Changing a minibinder against an Exiguobacterium ribbon-helix-helix protein

The target, a ribbon-helix-helix domain-containing protein from Exiguobacterium, or possibly one domain of it: MKKGGDAVNKRVHIYLPENVVEEIDNLSEEFGINRSNLIEKACLQYIENETKESVKDSIVADLTKALDNALDPKIERLAKLLSKGAIFSGVAQNLLIEYLDEATTFDVLSSYTKARVKAVDDLKKPFETVMGGGLK

The starting binder, a helical protein of 83 residues: SFYDEAKEVFEEAIEAVNNSDPDDALDIAIDAFDEVAEKLEDEVQRIAENGGSNSAKLQLILDLFALQPYANQLIATAIEKSQ

In silico complex, binder last:
């Protein structure tokens, strides 16, 4: 309850390893500042670094969310378009299969064998001779 | 005929995609497939009402296979435009 809003030095008591204190005192002498000022500087640097890391994490999260929002709608539309294309092709295929099953009595095994032989043979020909006068 | 109408829908959609904003390309293609699906359903109903002859059924099947290149071109064009 002693928060006045202004920066005021407070006394704190801490326990540090002897070797850490020795290194602090060596640096204090080297830099020409007292122990308390060196410790204050180190704490402020740590606080600043943690604050910068928190801000970086927030920015990364915001960018990730914005990217996901932009990608999810386009991916959904692409999946929808591909599904409609697959359904359109599937209807044609399923109607043909049903027509052949109901409207004809051809030998399916024989017809498949002939179709496979032709498909293999057509791979051996120049492209312009494949698909002759078919459904064009 | 159903073939001519569906082909025109696909061809007009391909042109619209080429002239569209990239963000609209996939939706234009989706709408075209929905329109063709509606025309297909109408044609199926018409064939059924006219007796459903085997020659009419076969012609519809042949028309659907002849439309596949246009459908595929629309899909490819819309994907290319949307990138």
């Amino acid at each position: 309850m002693k928060k006045g809003g202004d920066a005021v030095n407070k006394r704190v008591h801490i326990y540090l390893p002897e070797n850490v204190v020795e290194e602090i005192d060596n640096l204090s002498e080297e830099f020409g500042i007292n122990r308390s000022n060196l410790i204050e500087k180190a704490c402020l640097q740590y606080i600043e670094n943690e604050t910068k890391e928190s801000v970086k994490d927030s920015i990364v999260a915001d960018l990730t969310k914005a990217l996901d929002n932009a990608l999810d709608p386009k991916i959904e539309r692409l999946a929808k378009l591909l599904s409609k294309g697959a359904i359109f092709s599937g209807v044609a295929q399923n109607l043909l299969i049903e027509y052949l099953d109901e409207a004809t009595t051809f030998d399916v095994l024989s017809s498949y064998t002939k179709a496979r032989v032709k498909a293999v043979d057509d791979l051996k020909k120049p492209f312009e001779t494949v698909m002759g006068g078919g459904l064009k | 005929s159903f073939y001519d109408e569906a082909k025109e829908v696909f061809e007009e959609a391909i042109e619209a995609v080429n002239n569209s904003d990239p963000d609209d390309a996939l939706d234009i293609a989706i709408d075209a497939f929905d329109e063709v699906a509606e025309k297909l359903e109408d044609e199926v109903q018409r064939i059924a009402e006219n007796g459903g002859s085997n020659s009419a059924k076969l012609q519809l099947i042949l028309d659907l296979f002849a439309l596949q290149p246009y459908a595929n071109q629309l899909i490819a064009t819309a994907i290319e435009k949307s990138q």

The site runs along a helical stretch of the target from K74 to Y99, where nonpolar side chains such as L81, F88 and L96 lie among charged ones such as R77 and K84. The binder meets it mainly with helices 2 and 3. All structures and effects here are computed, with outcomes judged from interface scores rather than experiment. Every change is in the binder, and each mutant is compared with the baseline, the best design so far.

Problem: What does K57->F do in helix 3?

Solution: It is predicted to be harmless, with no clear gain. K57 only grazes target Y99, whereas the phenylalanine lies against target L95, Y99, F106 and V108. The contacts do not explain why this wider nonpolar fit brings no advantage. The starting design stays as the baseline.

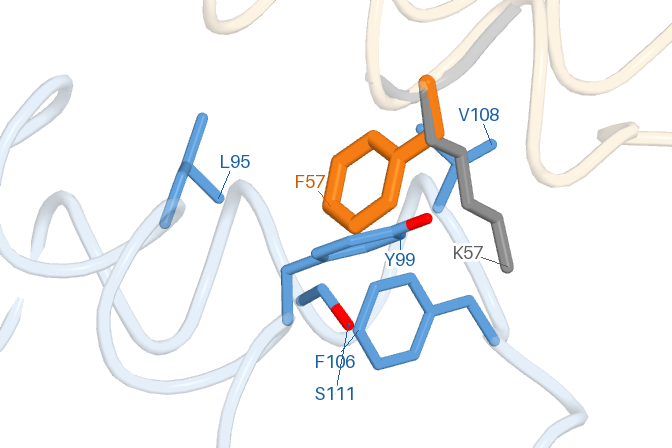
K57->F near target L95, Y99, F106 and V108, with the old side chain gray, the new one orange and target residues blue. Each close-up shows one of several predicted models, with close polar atoms joined by dashes; some don't hold up in repeat predictions, and the text doesn't count them.

Problem: How do D34->A, F65->E, L67->N and Q68->M fare together?

Solution: The mutant is inferior by the score and is dropped. In the baseline, D34 forms a salt bridge with target K84, F65 covers target A92, Q93 and L96, and L67 and Q68 touch target F88, with Q68 also hydrogen bonding to target S89. The mutant cannot be placed reliably. Losing polar partners and nonpolar surface at once may be the cause, but no one change can be blamed.

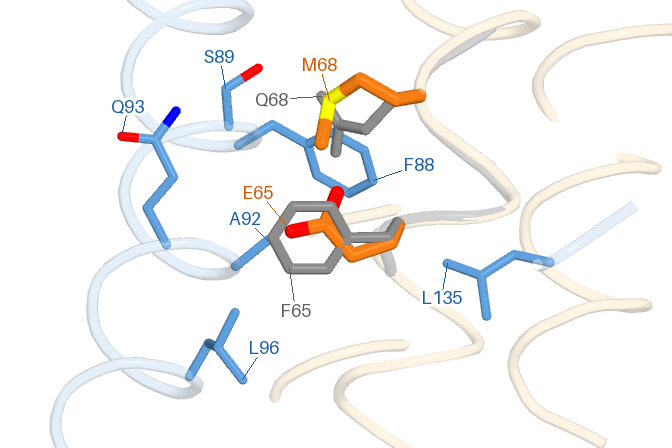
Q68->M and F65->E laid onto the earlier pose, near target F88, S89, A92, Q93 and L96.

Problem: What follows from combining L40->Q, Q45->E, N54->P and S55->E?

Solution: The prediction is about level, so the baseline stands. L40 brushes target V91, while Q40 rests on target F88. Proline at 54 trades contact with target Y99 for target T104. Positions 45 and 55 make no lasting contact before or after, which may be why they accept negative charges.

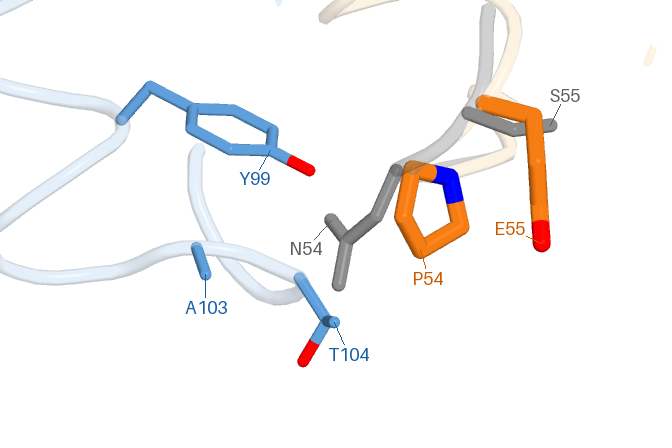
N54->P and S55->E beside target Y99, A103 and T104.

Problem: What about A37->E in helix 2?

Solution: It is expected neither to help nor to hurt, and is not kept. Alanine has no steady partner, while the longer, acidic glutamate forms a salt bridge with target R116. Meanwhile binder Q68 loses its hydrogen bond to target S89, so gain and loss may cancel.

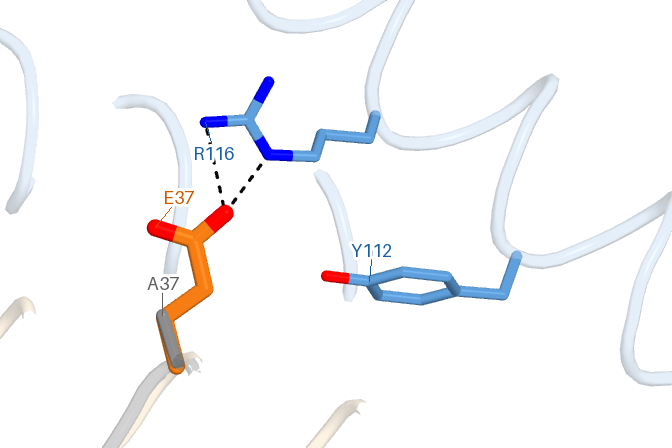
A37->E with target Y112 and R116.

Problem: How does F33->Y affect helix 2?

Solution: The mutant ties with the baseline, which is retained. Both rings lie across target L81, K84, G85 and F88. The added hydroxyl finds no hydrogen bond, suggesting that the shared ring does the work.

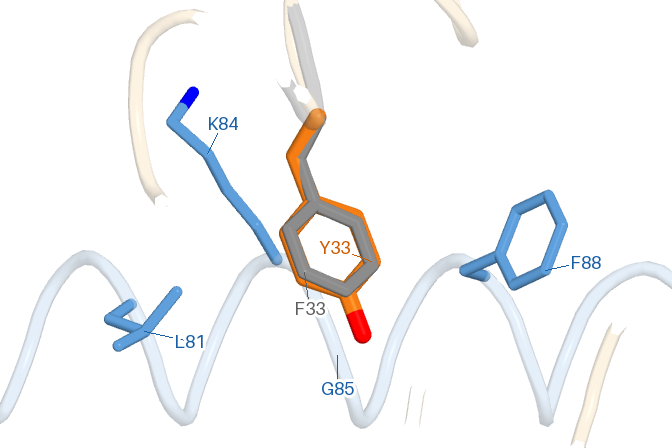
F33->Y against target L81, K84, G85 and F88.

Problem: What happens with A29->G, A37->E, G52->N and L60->I together?

Solution: This mutant comes out far ahead in the prediction and becomes the baseline, with all four changes. In a binder loop, G52 has no stable contact, whereas N52 hydrogen bonds to target D107 and the backbone of target V108. An amide can both donate and accept hydrogen bonds, which suits such partners. E37 again reaches target R116, with packing as well as a salt bridge.

Glycine at 29 loosens contact with target L81, position 60 stays clear of the target, and binder I30 and D34 stop packing against target K84. The new loop bonds are a plausible contributor, but only A37->E has been tried alone, without benefit, so the credit belongs to the set.

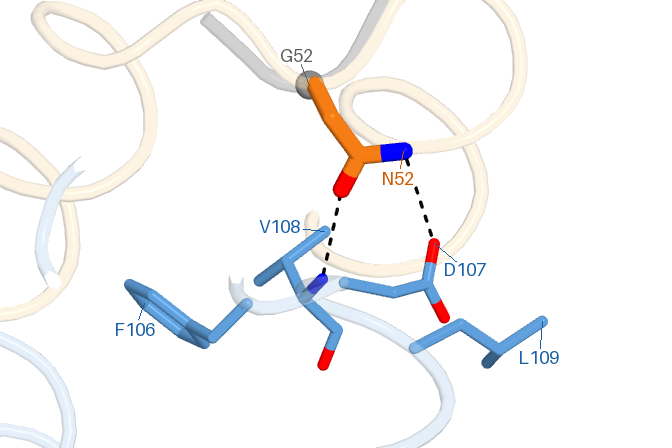
G52->N beside target F106, D107, V108 and L109.

Problem: What is the effect of F33->A?

Solution: It is predicted to be harmful and is discarded. Of the ring's contacts with target L81, K84, G85 and F88, alanine keeps only K84. Binder I30 regains contact with that lysine, apparently too little compensation. Since tyrosine is tolerated, the position seems to need a broad side chain to cover the surface around the target's glycine.

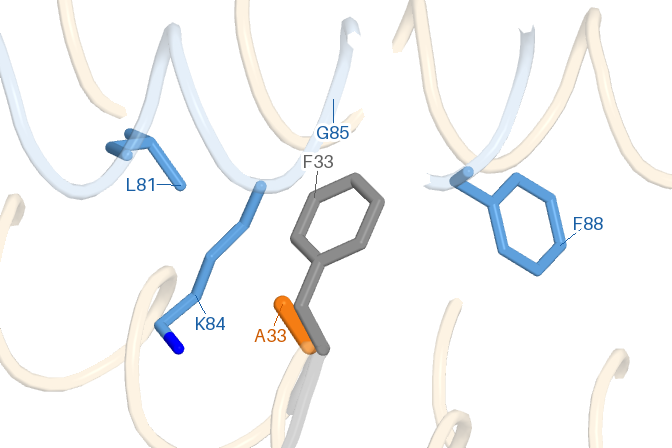
F33->A with target L81, K84, G85 and F88.

Problem: How does V44->R fare in helix 2?

Solution: It comes out behind in the prediction, and valine stays. In this baseline V44 nestles against target V108, L109 and Y112. Arginine holds no lasting contact, and binder K57 also loses its packing on target Y99. A long, charged side chain probably suits this hydrophobic patch poorly.

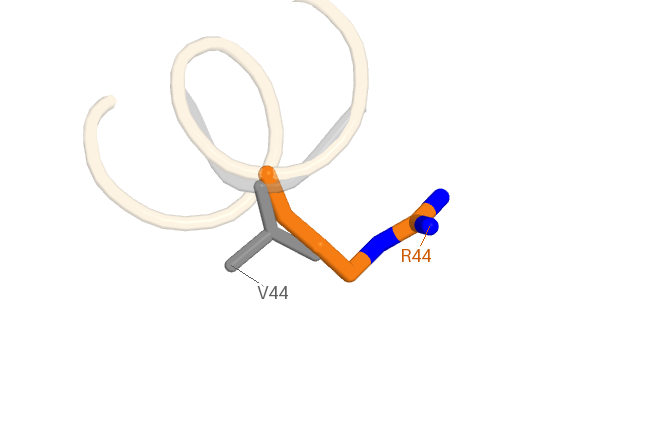
V44->R, with no target residue near enough to be drawn.

Problem: What does L64->Y do in helix 3?

Solution: It is expected to hurt badly and is rejected. Leucine fits against target F88 and A92, whereas the tyrosine mutant has no dependable modelled position on the target. A larger, rigid ring with a polar tip may not fit between the helices.

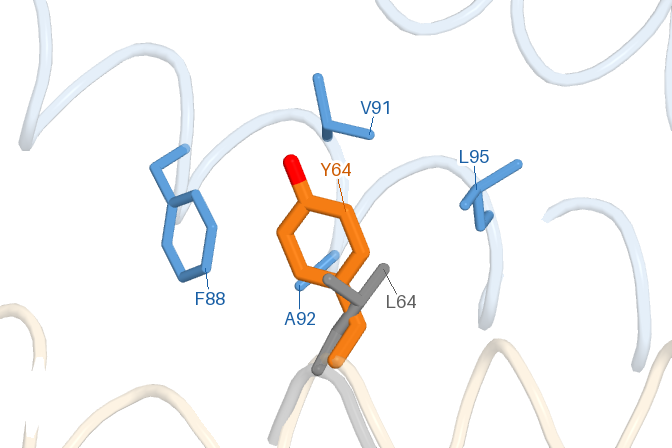
L64->Y near target F88, V91, A92 and L95.

Problem: What about F65->E on its own?

Solution: The mutant is inferior by the score, so F65 remains. The ring covers target A92, Q93 and L96, which glutamate only skims, and binder K57 loses contact with target Y99. A carboxylate is probably a poor cover for this largely nonpolar surface. The change may also have contributed to the earlier combined mutant's decline.

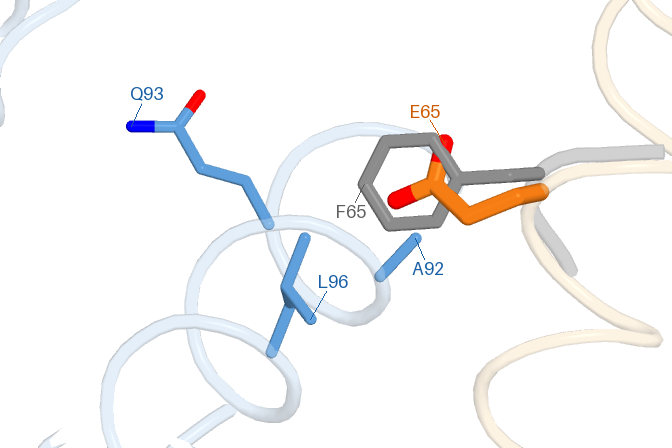
F65->E beside target A92, Q93 and L96.

Problem: How does F10->A affect helix 1?

Solution: It is predicted to be very harmful and is not carried forward. F10 meets target F88, ring against ring, while alanine makes no steady contact. Binder K57 again loses its packing on target Y99. The size of the drop suggests that F10 may also support the binder's own core, though these contacts cannot show that.

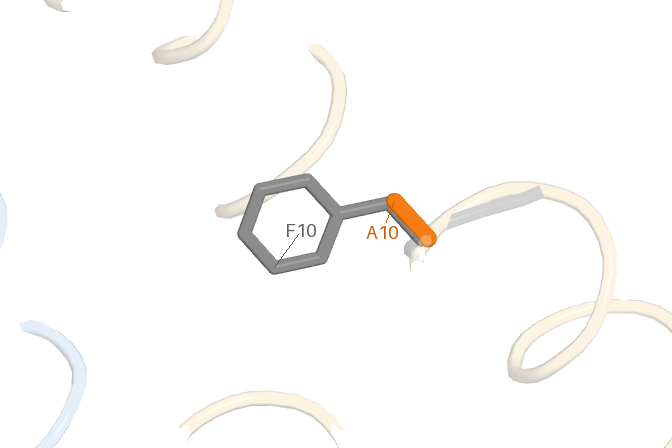
F10->A, with no target residue within drawing range.

Problem: What does K57->F do on the present baseline?

Solution: Here it is superior by the score and joins the baseline. K57 now touches target Y99 and F106 and hydrogen bonds to the F106 backbone. Phenylalanine gives up that bond but packs among target L95, Y99, F106, V108 and S111, a mostly nonpolar pocket well suited to a ring. Binder N52 and N54 gain packing on target F106, and N54 a hydrogen bond to target Y99.

The same change was neutral in the starting design. Its value evidently depends on context, perhaps on N52 holding the neighbouring target loop.

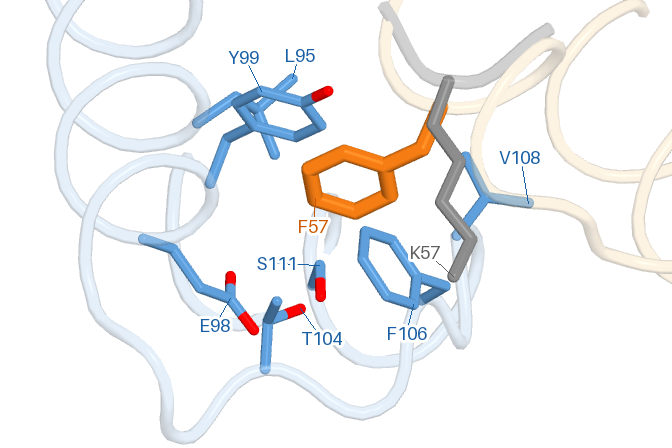
K57->F among target L95, Y99, F106, V108 and S111.

Problem: What follows from A71->M in helix 3?

Solution: The prediction hardly moves, and alanine is kept. Both residues touch target F88. With methionine present, binder E37 gains contact with that ring while binder F10, L64 and L67 lose it. The extra bulk seems to rearrange the packing without improving it.

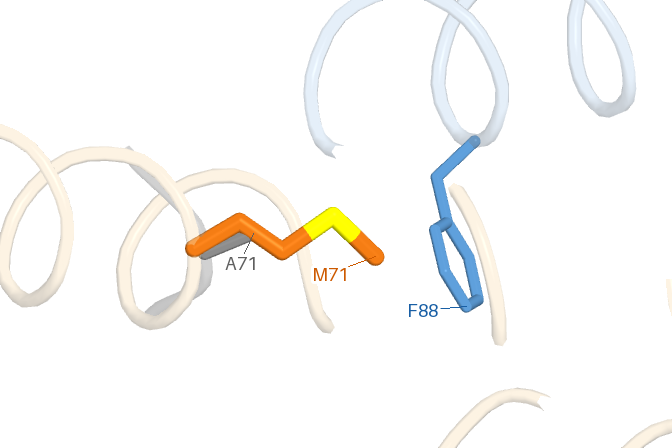
A71->M beside target F88.

Problem: What is the effect of D27->Q in helix 2?

Solution: It is predicted to be harmless but no improvement, so the baseline holds. Aspartate forms a salt bridge with target R77, which neutral glutamine only brushes. This pair, near one end of the interface, may add little because water competes for its charges.

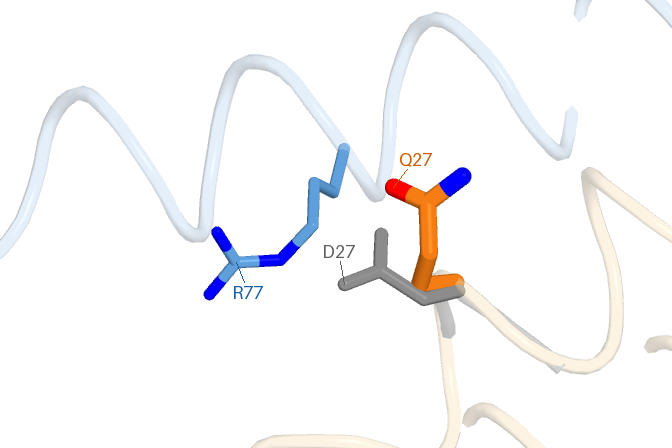
D27->Q beside target R77.

Problem: How does E41->D fare in helix 2?

Solution: It scores about the same and is not adopted. Both acids lie against target Y112 and hydrogen bond to it. The shorter side chain apparently still brings its carboxylate within reach.

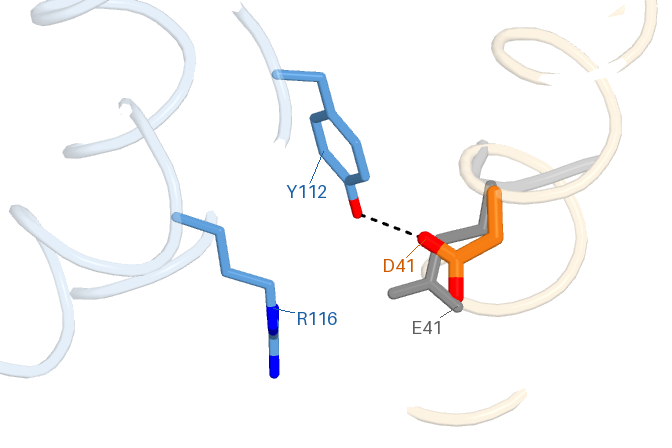
E41->D with target Y112 and R116.

Problem: What happens with G29->F in helix 2?

Solution: The mutant falls far behind in the prediction, and glycine stays. G29 lightly touches target L81, while with phenylalanine no trustworthy complex is modelled. Alanine and glycine are both accommodated here, so the likely difficulty is a lack of room for a ring, either against the target or within the binder.

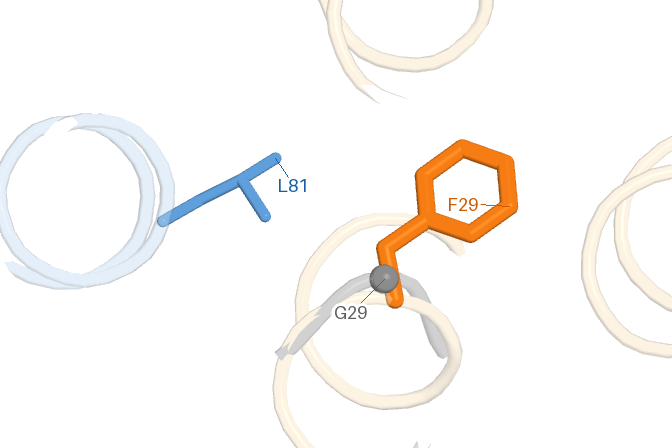
G29->F beside target L81.

Problem: What does N54->E do in helix 3?

Solution: It is predicted to be helpful and enters the baseline. Like asparagine, glutamate hydrogen bonds to target Y99 and rests on target F106, but it also packs along Y99. Binder F57 gains contact with target T104. No salt bridge appears, so the benefit may come from a longer side chain that lies along the tyrosine while accepting a hydrogen bond from it.

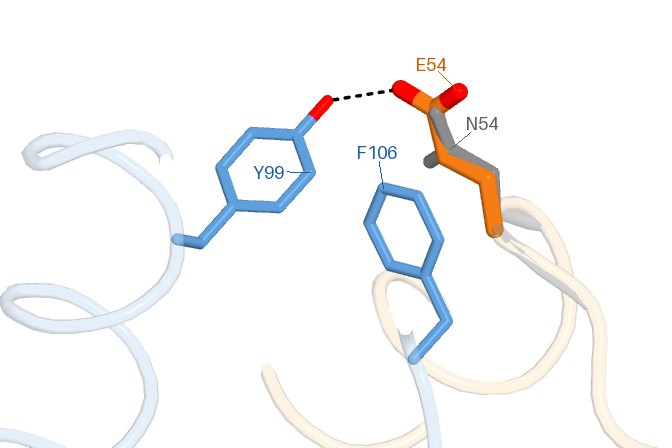
N54->E with target Y99 and F106.

Problem: How do F33->L, V44->S, F57->E and S82->G fare together?

Solution: The mutant is far inferior by the score and is dropped. In the baseline, F33 covers the target from L81 to F88, V44 meets target V108, L109 and Y112, and F57 fills the pocket by target Y99 and F106. S82 makes a hydrogen bond involving backbone with target K74. No reliable pose emerges for the mutant. Shrinking or polarizing several hydrophobic anchors is a likely cause, but the individual effects cannot be separated.

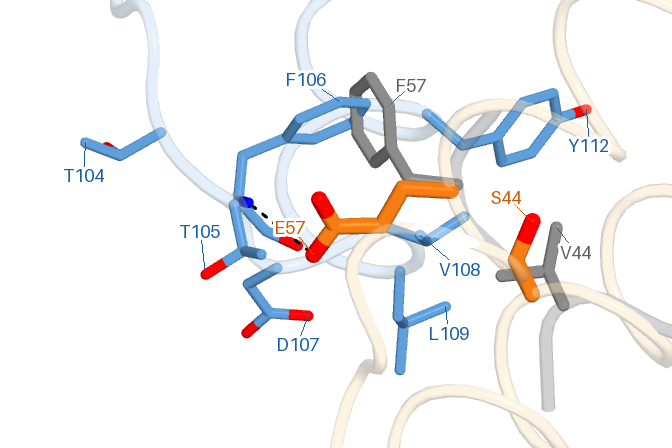
F57->E and V44->S near target F106, V108, L109 and Y112.

The best design overall carries A29->G, A37->E, G52->N, N54->E, K57->F and L60->I. It is predicted to be far superior to the start, with a confidently modelled interface. Its sequence is: SFYDEAKEVFEEAIEAVNNSDPDDALDIGIDAFDEVEEKLEDEVQRIAENGNSESAFLQIILDLFALQPYANQLIATAIEKSQ

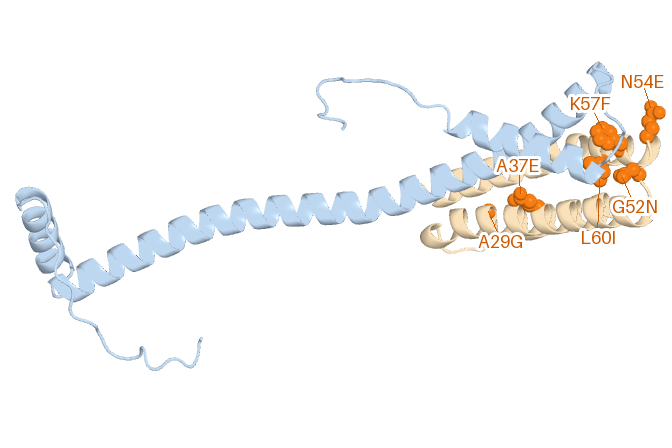
The final complex, with the target pale blue, the binder pale orange and side chains that differ from the start as orange spheres.

The predictions favor a hydrophobic binder face centred on target F88, with phenylalanine at binder position 10, phenylalanine or tyrosine at 33, leucine at 64 and phenylalanine at 65. Around the target's loop, they favor valine at 44 against V108, L109 and Y112, phenylalanine at 57 in the pocket by Y99 and F106, and glutamate at 54 bonding to Y99. The last two help in designs that already have N52 bonding to the loop, a change whose separate worth is untested.

The acidic positions look less demanding: 41 takes either acid, and the salt bridges from 27 and 37 make little predicted difference alone. The predictions argue against trimming 10 or 33 to alanine, placing arginine at 44 or glutamate at 65, and crowding 29 or 64 with an aromatic ring.